User: The target is a DUF7718 domain-containing protein from Halobacteria.

Target sequence: MAKSDFTYVYEVGRIRDVVFHIGARHTPSSTNVESFAVILFFELCDSTRVEVAKVDNSEHHEGDIHIDRYYRELGSDFKDFDIDIDDCWEAEEKLKQNWTHYAQTYLRNHGKRPRSD

Starting antibody Fv, each chain numbered sequentially: VH: DVQLQESGPSLVKPSQTLSLTCSVTGDSQNLIYLSWIRKFPGNRLEYMGYVNPPGYKYYNPSLKSRISITRDTSKNQYYLDLNSVTTEDTATYYCANLHFDYWGQGTLVTVSA VL: DIVLTQSPATLSVTPGNSVSLSCRASQSIDENLHWYQQKSHESPRLLIKYADIRASGIPSRFSGSGSGTDFTLSINSVETEDFGMYFCQQYRGDYLTFGGGTKLEIK

Folding the sequences together gives this model.
């Protein structure tokens, strides 16, 4: 479940009665990170995780770090590879620093529910 | 659970560097940030800054020229250095993780000639 | 910079009576206002998060309200263990500040 596949999770804030979280997965460990995902998300009443933005390096070809901007409008290209992020800790700081913008944009574009695409 | 404990000198002379240690014991694998906060004699709290595991730092702009927060990963210890102190730096200093509401007991540091 | 202004600076109350503490932000922080309690000789303790959610283990006599710039902590039927300092604190992803505090003392 959400807690079982994250190394750690914490709350970042609340907007329009929705509590947003940052969760990080570090593999194999936080002192030796070979692959990672850092996710800004909220949960529905049934515990469904709704991802707002994700930074990870698990791309099929090269493990390049990229950001999935799920907050963008439906039909828009949300995956960006050309980003100035060098590791999971920078990724987390980017999400922490920008979470309100990402969250507000998600709610504006998609409401309090998963993307429909 | 996690325990945080501040240590260091209780008296520092003006113009010197105040140096404190935060020792972390217990199940600390989920601590990702360690913050320093101080409480002045008038009961005002001031957030000083944080450091994360690889050493990324944030410092309160009012302290940025004088503060250094660091970590020794081998000892599970975090350090606060505050340079060029004055009597206005007299305060109780806390280390904390604010995401999980863990606080040390605090240590009073008096800056006096 | 976001400045948090708490009022009153001191609030005297007889145990059993109810009180309200105010925190005003210099600009909107949405719901991202937290309340801490600090009793004499203790470390601060989180009471209320996100303006109106009690932290784990906090008695129901504590409640919070507000959004935007104006926030209130209410204590119904103050108990003797409630005396001490109360701080509001904001965090919106980059800069964390505390209010100046309100001292709750016995009348």
């Amino acid at each position: 479940m959400a807690k079982s596949d994250f190394t750690y999770v914490y709350e970042v804030g609340r907007i329009r009665d929705v509590v947003f979280h940052i969760g990080a997965r570090h593999t194999p460990s936080s002192t030796n990170v070979e692959s990672f995902a850092v996710i800004l998300f909220f949960e529905l009443c049934d515990s469904t995780r709704v991802e707002v933005a994700k930074v990870d390096n698990s791309e099929h070809h090269e493990g390049d770090i990229h950001i999935d901007r799920y907050y963008r409008e439906l039909g828009s290209d949300f995956k960006d590879f050309d980003i100035d992020i060098d590791d999971c800790w920078e990724a987390e700081e980017k999400l922490k620093q920008n979470w309100t913008h990402y969250a507000q944009t998600y709610l504006r574009n998609h409401g309090k529910r998963p993307r429909s695409d | 659970d996690v325990q945080l404990q501040e240590s260091g000198p209780s008296l520092v002379k003006p113009s010197q560097t105040l140096s404190l240690t935060c020792s972390v014991t217990g199940d600390s694998q989920n601590l990702i940030y360690l913050s320093w906060i101080r409480k002045f004699p008038g009961n005002r709290l001031e957030y000083m800054g944080y450091v994360n595991p690889p050493g990324y730092k944030y410092y309160n702009p009012s302290l940025k020229s004088r503060i250094s927060i660091t970590r020794d990963t081998s000892k599970n210890q975090y350090y606060l250095d505050l340079n060029s102190v004055t009597t206005e730096d007299t305060a109780t200093y806390y280390c904390a993780n604010l995401h999980f509401d863990y606080w040390g007991q605090g240590t009073l540091v008096t800056v006096s000639a | 910079d976001i400045v948090l202004t708490q009022s009153p600076a001191t609030l005297s109350v007889t145990p059993g009576n109810s009180v309200s503490l105010s925190c005003r932000a210099s600009q909107s922080i949405d719901e991202n206002l937290h309340w801490y309690q600090q009793k004499s000789h203790e470390s601060p303790r989180l009471l209320i998060k996100y303006a109106d959610i009690r932290a784990s283990g906090i008695p129901s006599r504590f409640s919070g309200s507000g959004s935007g710039t104006d926030f209130t902590l209410s204590i119904n039927s103050v108990e003797t263990e409630d005396f001490g300092m109360y701080f509001c604190q904001q965090y919106r992803g980059d800069y964390l500040t505390f209010g100046g505090g309100t001292k709750l003392e016995i009348k």

All structures and binding outcomes here are computed predictions, not measurements.

How would H: tyrosine 33 to serine with L: tyrosine 50 to glutamine change engagement with the target?

Expert: Predicted engagement weakens greatly, so the starting design remains the template. H:Tyr33, in CDR-H1, hydrogen-bonds to target Glu92 on a helix. L:Tyr50, in CDR-L2, lies along a target strand at Glu11, Gly13 and Arg14, hydrogen-bonding to Glu11 and, through backbone, Arg14. The mutant has no reliable pose. Losing the rings probably costs reach and packing, though their shares can't be separated.

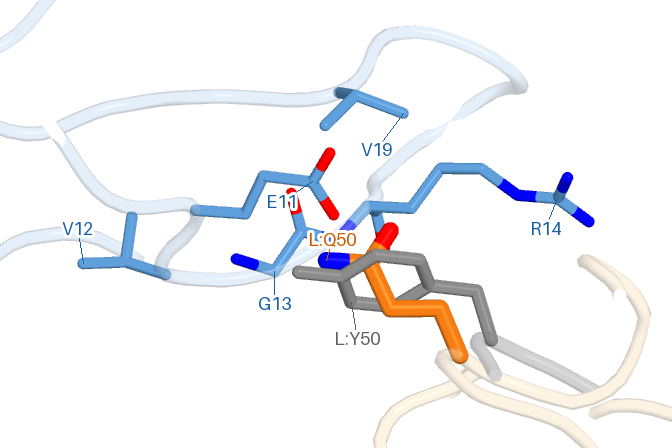
L: tyrosine 50 to glutamine overlaid on the template pose near target Glu11 to Arg14, with the old side chain gray, the new one orange and target residues blue. In every panel, a dashed line is a polar contact in that particular model; the discussion ignores those that don't recur across predictions.

User: Rate L: tyrosine 50 to asparagine on its own.

Expert: Harmful to predicted binding, and the pose is uncertain. Asparagine can hydrogen-bond, but it is short and lacks a broad face to lay over target Gly13, where the absent side chain leaves room. This single change suggests the ring matters.

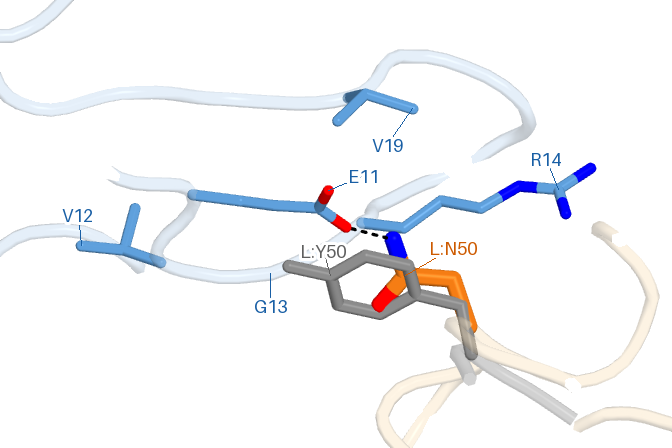
L: tyrosine 50 to asparagine beside target Glu11, Gly13 and Arg14.

User: Before I order H: tyrosine 33 to aspartate, H: asparagine 52 to glycine and L: isoleucine 53 to leucine together, do they hurt binding?

Expert: Yes, predicted binding suffers. H:Asn52 only grazes target Trp89 and Glu93, as L:Ile53 does Arg14. The likeliest problem is replacing H:Tyr33, a hydrogen-bond partner of Glu92, with an acid that could repel it. With three changes and no dependable pose, that remains an inference.

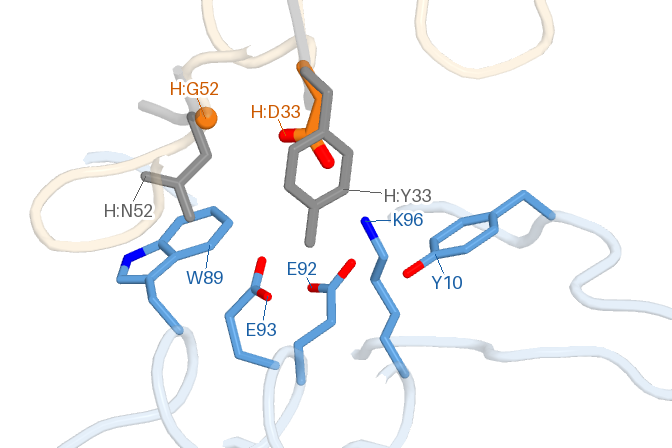
H: tyrosine 33 to aspartate and H: asparagine 52 to glycine overlaid on the template pose near target Trp89, Glu92 and Glu93.

User: Do H: tyrosine 50 to arginine, H: tyrosine 56 to methionine and L: lysine 49 to tyrosine push affinity up or down?

Expert: Down, in the prediction. In CDR-H2, H:Tyr50 hydrogen-bonds to target Glu93, while H:Tyr56 bonds to Asp87 and rests on Trp89. Framework residue L:Lys49 forms a salt bridge with Glu11. Methionine lacks the hydroxyl and tyrosine lacks the charge, so either could contribute. Arginine might seem suited to Glu93, but the mutant settles into no clear pose.

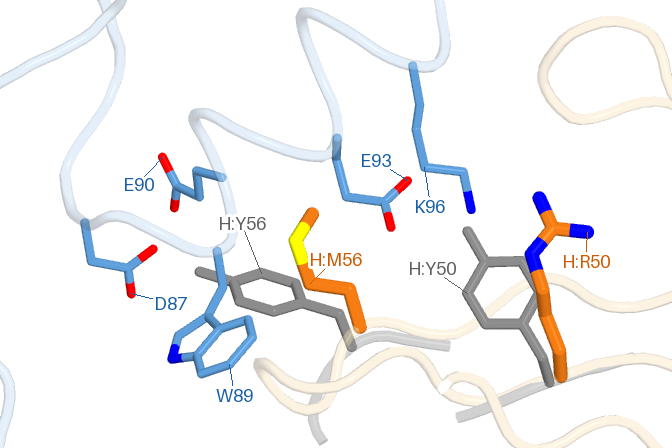
H: tyrosine 56 to methionine and H: tyrosine 50 to arginine overlaid on the template pose near target Asp87, Trp89 and Glu93.

User: What is the expected affinity change for H: isoleucine 32 to phenylalanine, H: asparagine 52 to histidine and L: asparagine 32 to tryptophan?

Expert: A large predicted decrease. H:Ile32 sits against target Tyr8, H:Asn52 is at the fringe of the helix, and L:Asn32, in CDR-L1, hydrogen-bonds to the backbone of Arg14. All three replacements are bulkier, so crowding is plausible, but there is no trustworthy pose to confirm it.

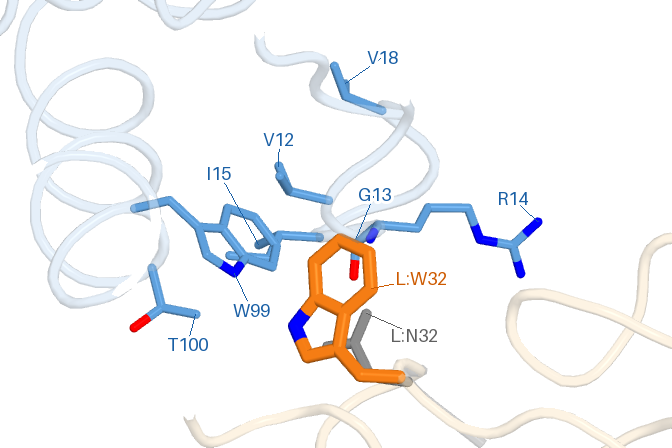
L: asparagine 32 to tryptophan overlaid on the template pose near target Arg14, Ile15 and Trp99.

User: How would H: phenylalanine 100 to tyrosine with L: asparagine 32 to aspartate change engagement?

Expert: Modelled engagement falls sharply, leaving the pose unresolved. H:Phe100, in CDR-H3, has no lasting target contact, so its effect would probably be indirect. Aspartate keeps the size of L:Asn32 but cannot donate a side-chain hydrogen bond, which may be what the backbone of target Arg14 needs. Neither change is isolated.

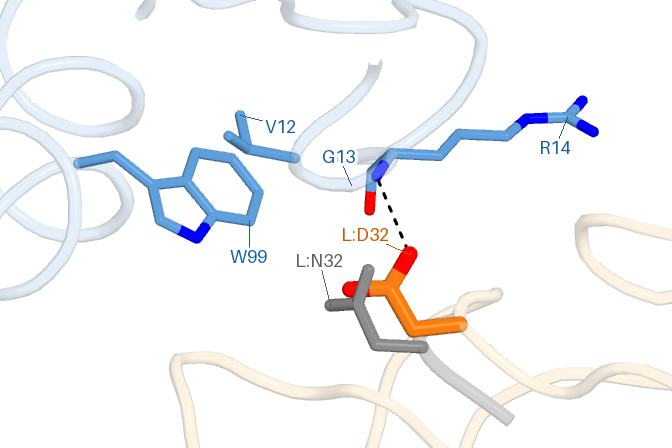
L: asparagine 32 to aspartate beside target Gly13, Arg14 and Trp99.

User: Rate L: asparagine 32 to arginine with L: aspartate 52 to asparagine.

Expert: Most likely harmful to predicted binding, with no convincing pose. Both original residues hold target Arg14, L:Asn32 by its backbone and L:Asp52 by a salt bridge. The changes remove a complementary charge and add a long, positive side chain nearby, which probably suits an arginine poorly.

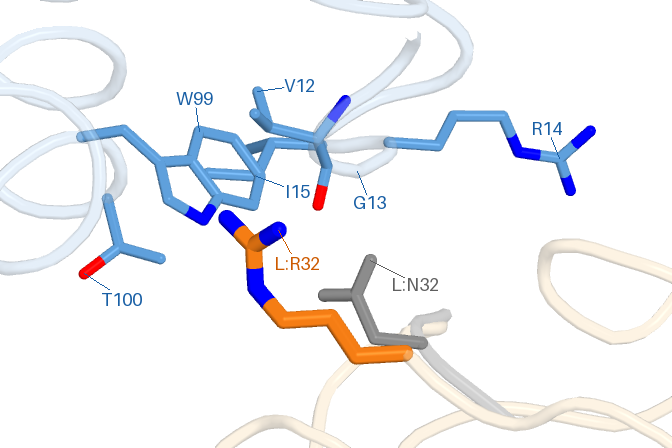
L: asparagine 32 to arginine overlaid on the template pose near target Arg14, Ile15 and Trp99.

User: Before I put H: glutamine 29 to serine on the order sheet, does it hurt binding?

Expert: No, it is predicted to help, and this mutant becomes the template. Neither residue at this CDR-H1 position touches the target consistently, so contacts don't explain the gain. An effect on loop shape is possible.

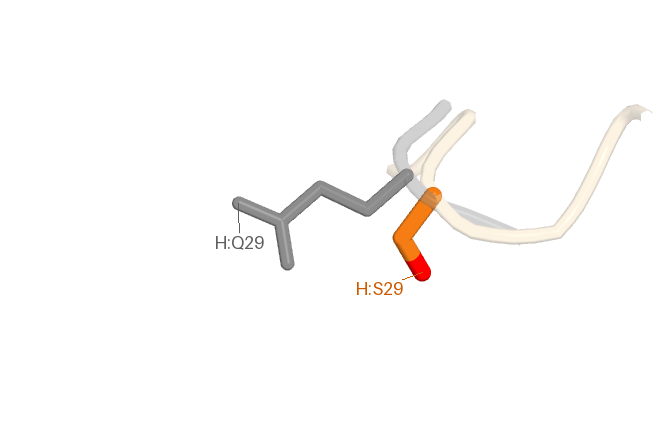
H: glutamine 29 to serine, with the old binder overlaid on the new pose and no target residue close enough to draw.

User: Do H: proline 54 to glycine and H: histidine 99 to asparagine move affinity up or down?

Expert: Predicted affinity goes up, and both changes enter the template. H:Pro54 packs against target Trp89, which glycine merely brushes. H:His99 lightly touches Glu11 by this stage, and asparagine lightly touches both Tyr10 and Glu11. Neighboring H:Leu98 gains packing against Tyr10. The smaller residues may let the loops settle better, though neither can take the credit alone.

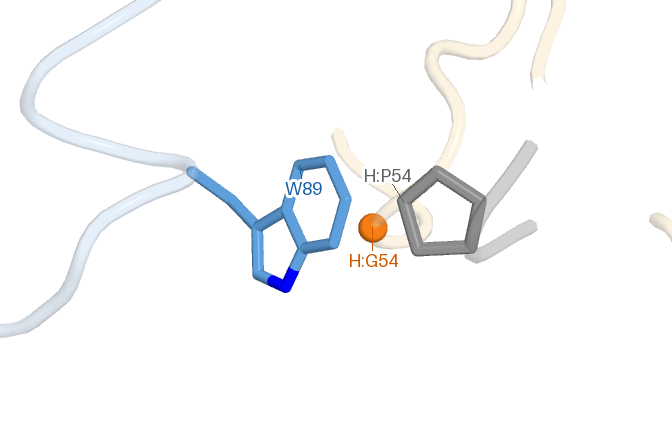
H: proline 54 to glycine beside target Trp89.

User: What affinity change is expected for H: leucine 31 to phenylalanine with H: glycine 54 to alanine?

Expert: A predicted decrease, so the template stays. Both turn glancing contacts into packing, H:Phe31 against target Thr7, Tyr8 and Ser30, and H:Ala54 against Trp89. However, H:Tyr50 loses its packing on Glu93, H:Asn52 its hydrogen bond to Glu93, and L:Asp30 its packing on Ile15. The added bulk may shift the binder away from more useful contacts.

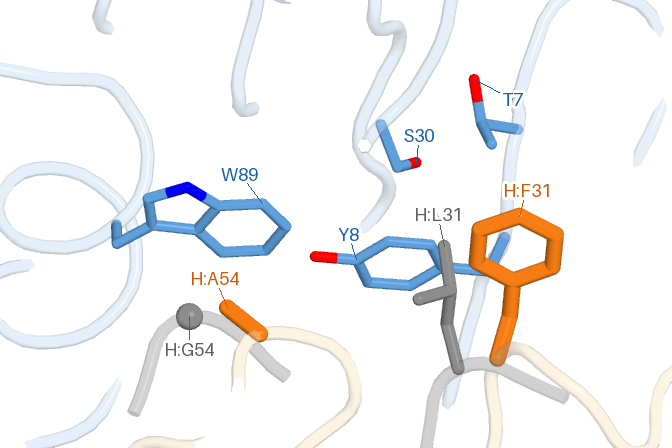
H: leucine 31 to phenylalanine and H: glycine 54 to alanine beside target Thr7, Tyr8, Ser30 and Trp89.

User: How would H: tyrosine 33 to arginine with L: tyrosine 50 to arginine change engagement?

Expert: It is predicted to weaken greatly. In this template, H:Tyr33 hydrogen-bonds to target Tyr10, Glu92 and Glu93 and packs against Tyr10, Glu92 and Lys96. L:Tyr50 holds its strand contacts and also reaches Val19. The mutant has no reliable pose. Arginines could pair with the glutamates, but they probably replace the rings poorly and may be repelled by Lys96 and Arg14.

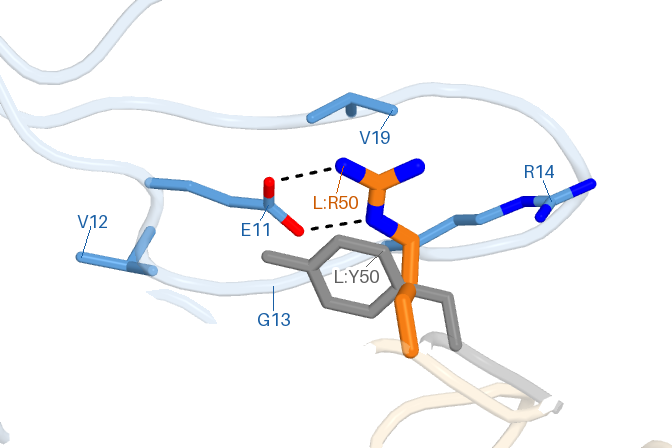
L: tyrosine 50 to arginine beside target Glu11, Gly13, Arg14 and Val19.

User: Rate H: proline 53 to leucine, L: isoleucine 29 to valine and L: glutamate 31 to glutamine together.

Expert: Beneficial to predicted binding, and all three join the template. L:Glu31 forms a salt bridge with target Arg14 but sits near the like charge of Asp17. Glutamine gives up that bridge and the packing on Ile15 and Arg16. It keeps the packing on Arg14 and the bonds to the Arg16 and Asp17 backbone, and adds a hydrogen bond to the Asp17 side chain.

Relieving that repulsion is a plausible explanation, though it isn't isolated. H:Leu53 rests on Trp89 as proline does, position L:29 makes no lasting contact either way, and L:Asp30 loses a hydrogen bond to Gln104.

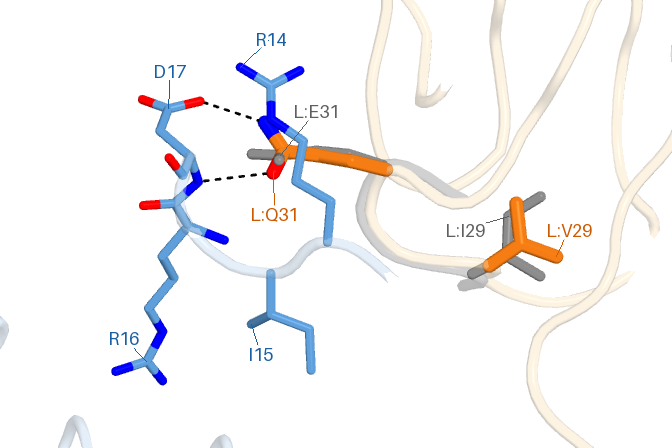
L: glutamate 31 to glutamine and L: isoleucine 29 to valine, shown with target Arg14 to Asp17.

User: Before I order H: asparagine 30 to aspartate, H: leucine 53 to phenylalanine and H: tyrosine 56 to valine, do they hurt binding?

Expert: No, the prediction is essentially neutral, and the template stays. Position H:30 gains a salt bridge with target Lys3, H:Phe53 adds Ser30 and Thr31 to its Trp89 contact, and H:Leu98 reaches Lys96. Meanwhile H:Val56 keeps Trp89 and Glu93 but loses Glu90, H:Tyr33 loses its bond to Glu93, and L:Tyr50 loses Val19. Gains and losses may cancel.

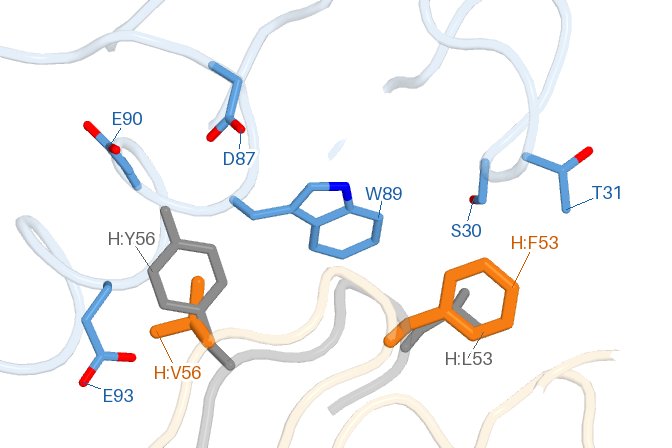
H: tyrosine 56 to valine and H: leucine 53 to phenylalanine near target Ser30, Thr31, Trp89, Glu90 and Glu93.

User: Does H: tyrosine 56 to tryptophan push affinity up or down?

Expert: Neither direction, by the prediction, so tyrosine stays. Both rings lie against target Trp89, Glu90 and Glu93. The larger one finds no new partner, suggesting tyrosine already covers the useful surface.

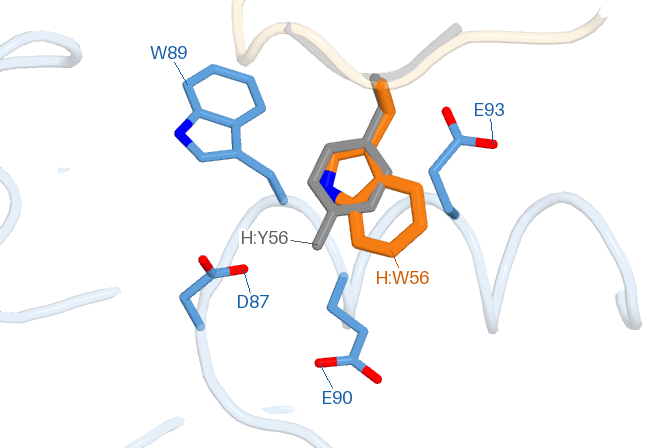
H: tyrosine 56 to tryptophan beside target Trp89, Glu90 and Glu93.

User: What is the expected affinity change for H: tyrosine 56 to aspartate?

Expert: A predicted decrease. The packing against target Trp89, Glu90 and Glu93 disappears, and a negative charge lands near Glu93. Since tryptophan is tolerated, as is valine alongside other changes, this position seems to want an uncharged packing surface.

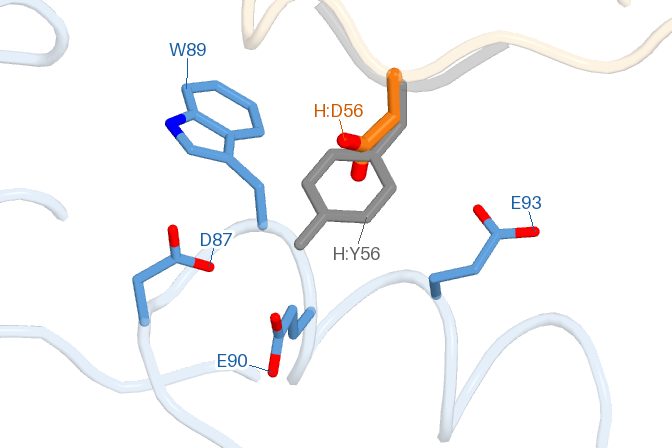
H: tyrosine 56 to aspartate beside target Asp87, Trp89, Glu90 and Glu93.

User: How would L: arginine 92 to tyrosine change engagement?

Expert: Predicted engagement is about unchanged, so the template stands. L:Arg92, in CDR-L3, has a backbone hydrogen bond with target Trp99. Tyrosine trades it for packing against Ile15, Trp99 and Thr100 and a hydrogen bond to Gln104. Why the extra contacts bring no gain is unclear.

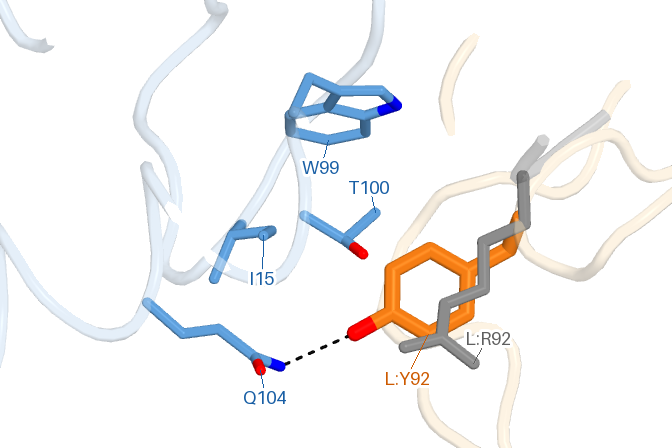
L: arginine 92 to tyrosine beside target Ile15, Trp99, Thr100 and Gln104.

User: Which design is best overall, and what does this target want?

Expert: The best is the current template, carrying H:Ser29, H:Leu53, H:Gly54, H:Asn99, L:Val29 and L:Gln31. It is predicted to bind far better than the start, with moderate confidence in the interface.

Final sequence: VH: DVQLQESGPSLVKPSQTLSLTCSVTGDSSNLIYLSWIRKFPGNRLEYMGYVNLGGYKYYNPSLKSRISITRDTSKNQYYLDLNSVTTEDTATYYCANLNFDYWGQGTLVTVSA VL: DIVLTQSPATLSVTPGNSVSLSCRASQSVDQNLHWYQQKSHESPRLLIKYADIRASGIPSRFSGSGSGTDFTLSINSVETEDFGMYFCQQYRGDYLTFGGGTKLEIK

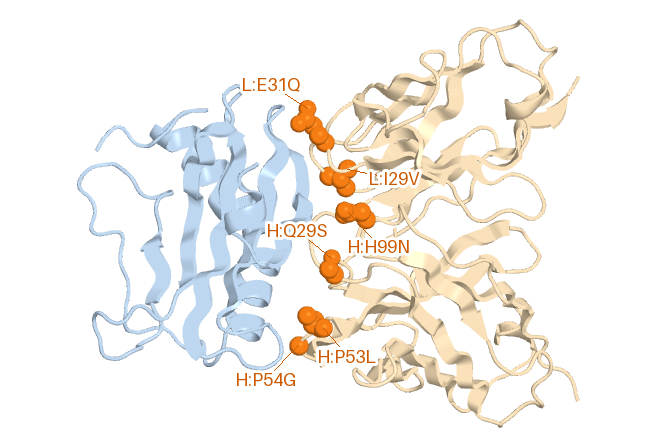
The final complex, with the target pale blue, the binder pale orange and side chains that differ from the start as orange spheres.

The predictions favor holding two target surfaces. Along the strand and loop from Glu11 to Asp17, they favor an aromatic ring at L:Tyr50, complementary charges at L:Lys49 and L:Asp52, and neutral amides at L:Gln31 and L:Asn32 that bond to the backbone.

On the helix from Trp89 to Lys96, they favor hydrogen-bonding side chains at H:Tyr33, H:Tyr50 and H:Asn52 facing the glutamates, with uncharged packing from H:Leu53 and H:Tyr56 against Trp89. H:Ile32 and H:Leu98 add hydrophobic contact with nearby target Tyr8 and Tyr10.

They disfavor replacing L:Tyr50 with asparagine or putting an acid at H:56. Less certainly, because the changes come in groups, they disfavor replacing H:Tyr33 or L:Asn32, keeping an acid beside target Asp17, and adding bulk at H:31 and H:54, where new packing comes at the cost of existing contacts.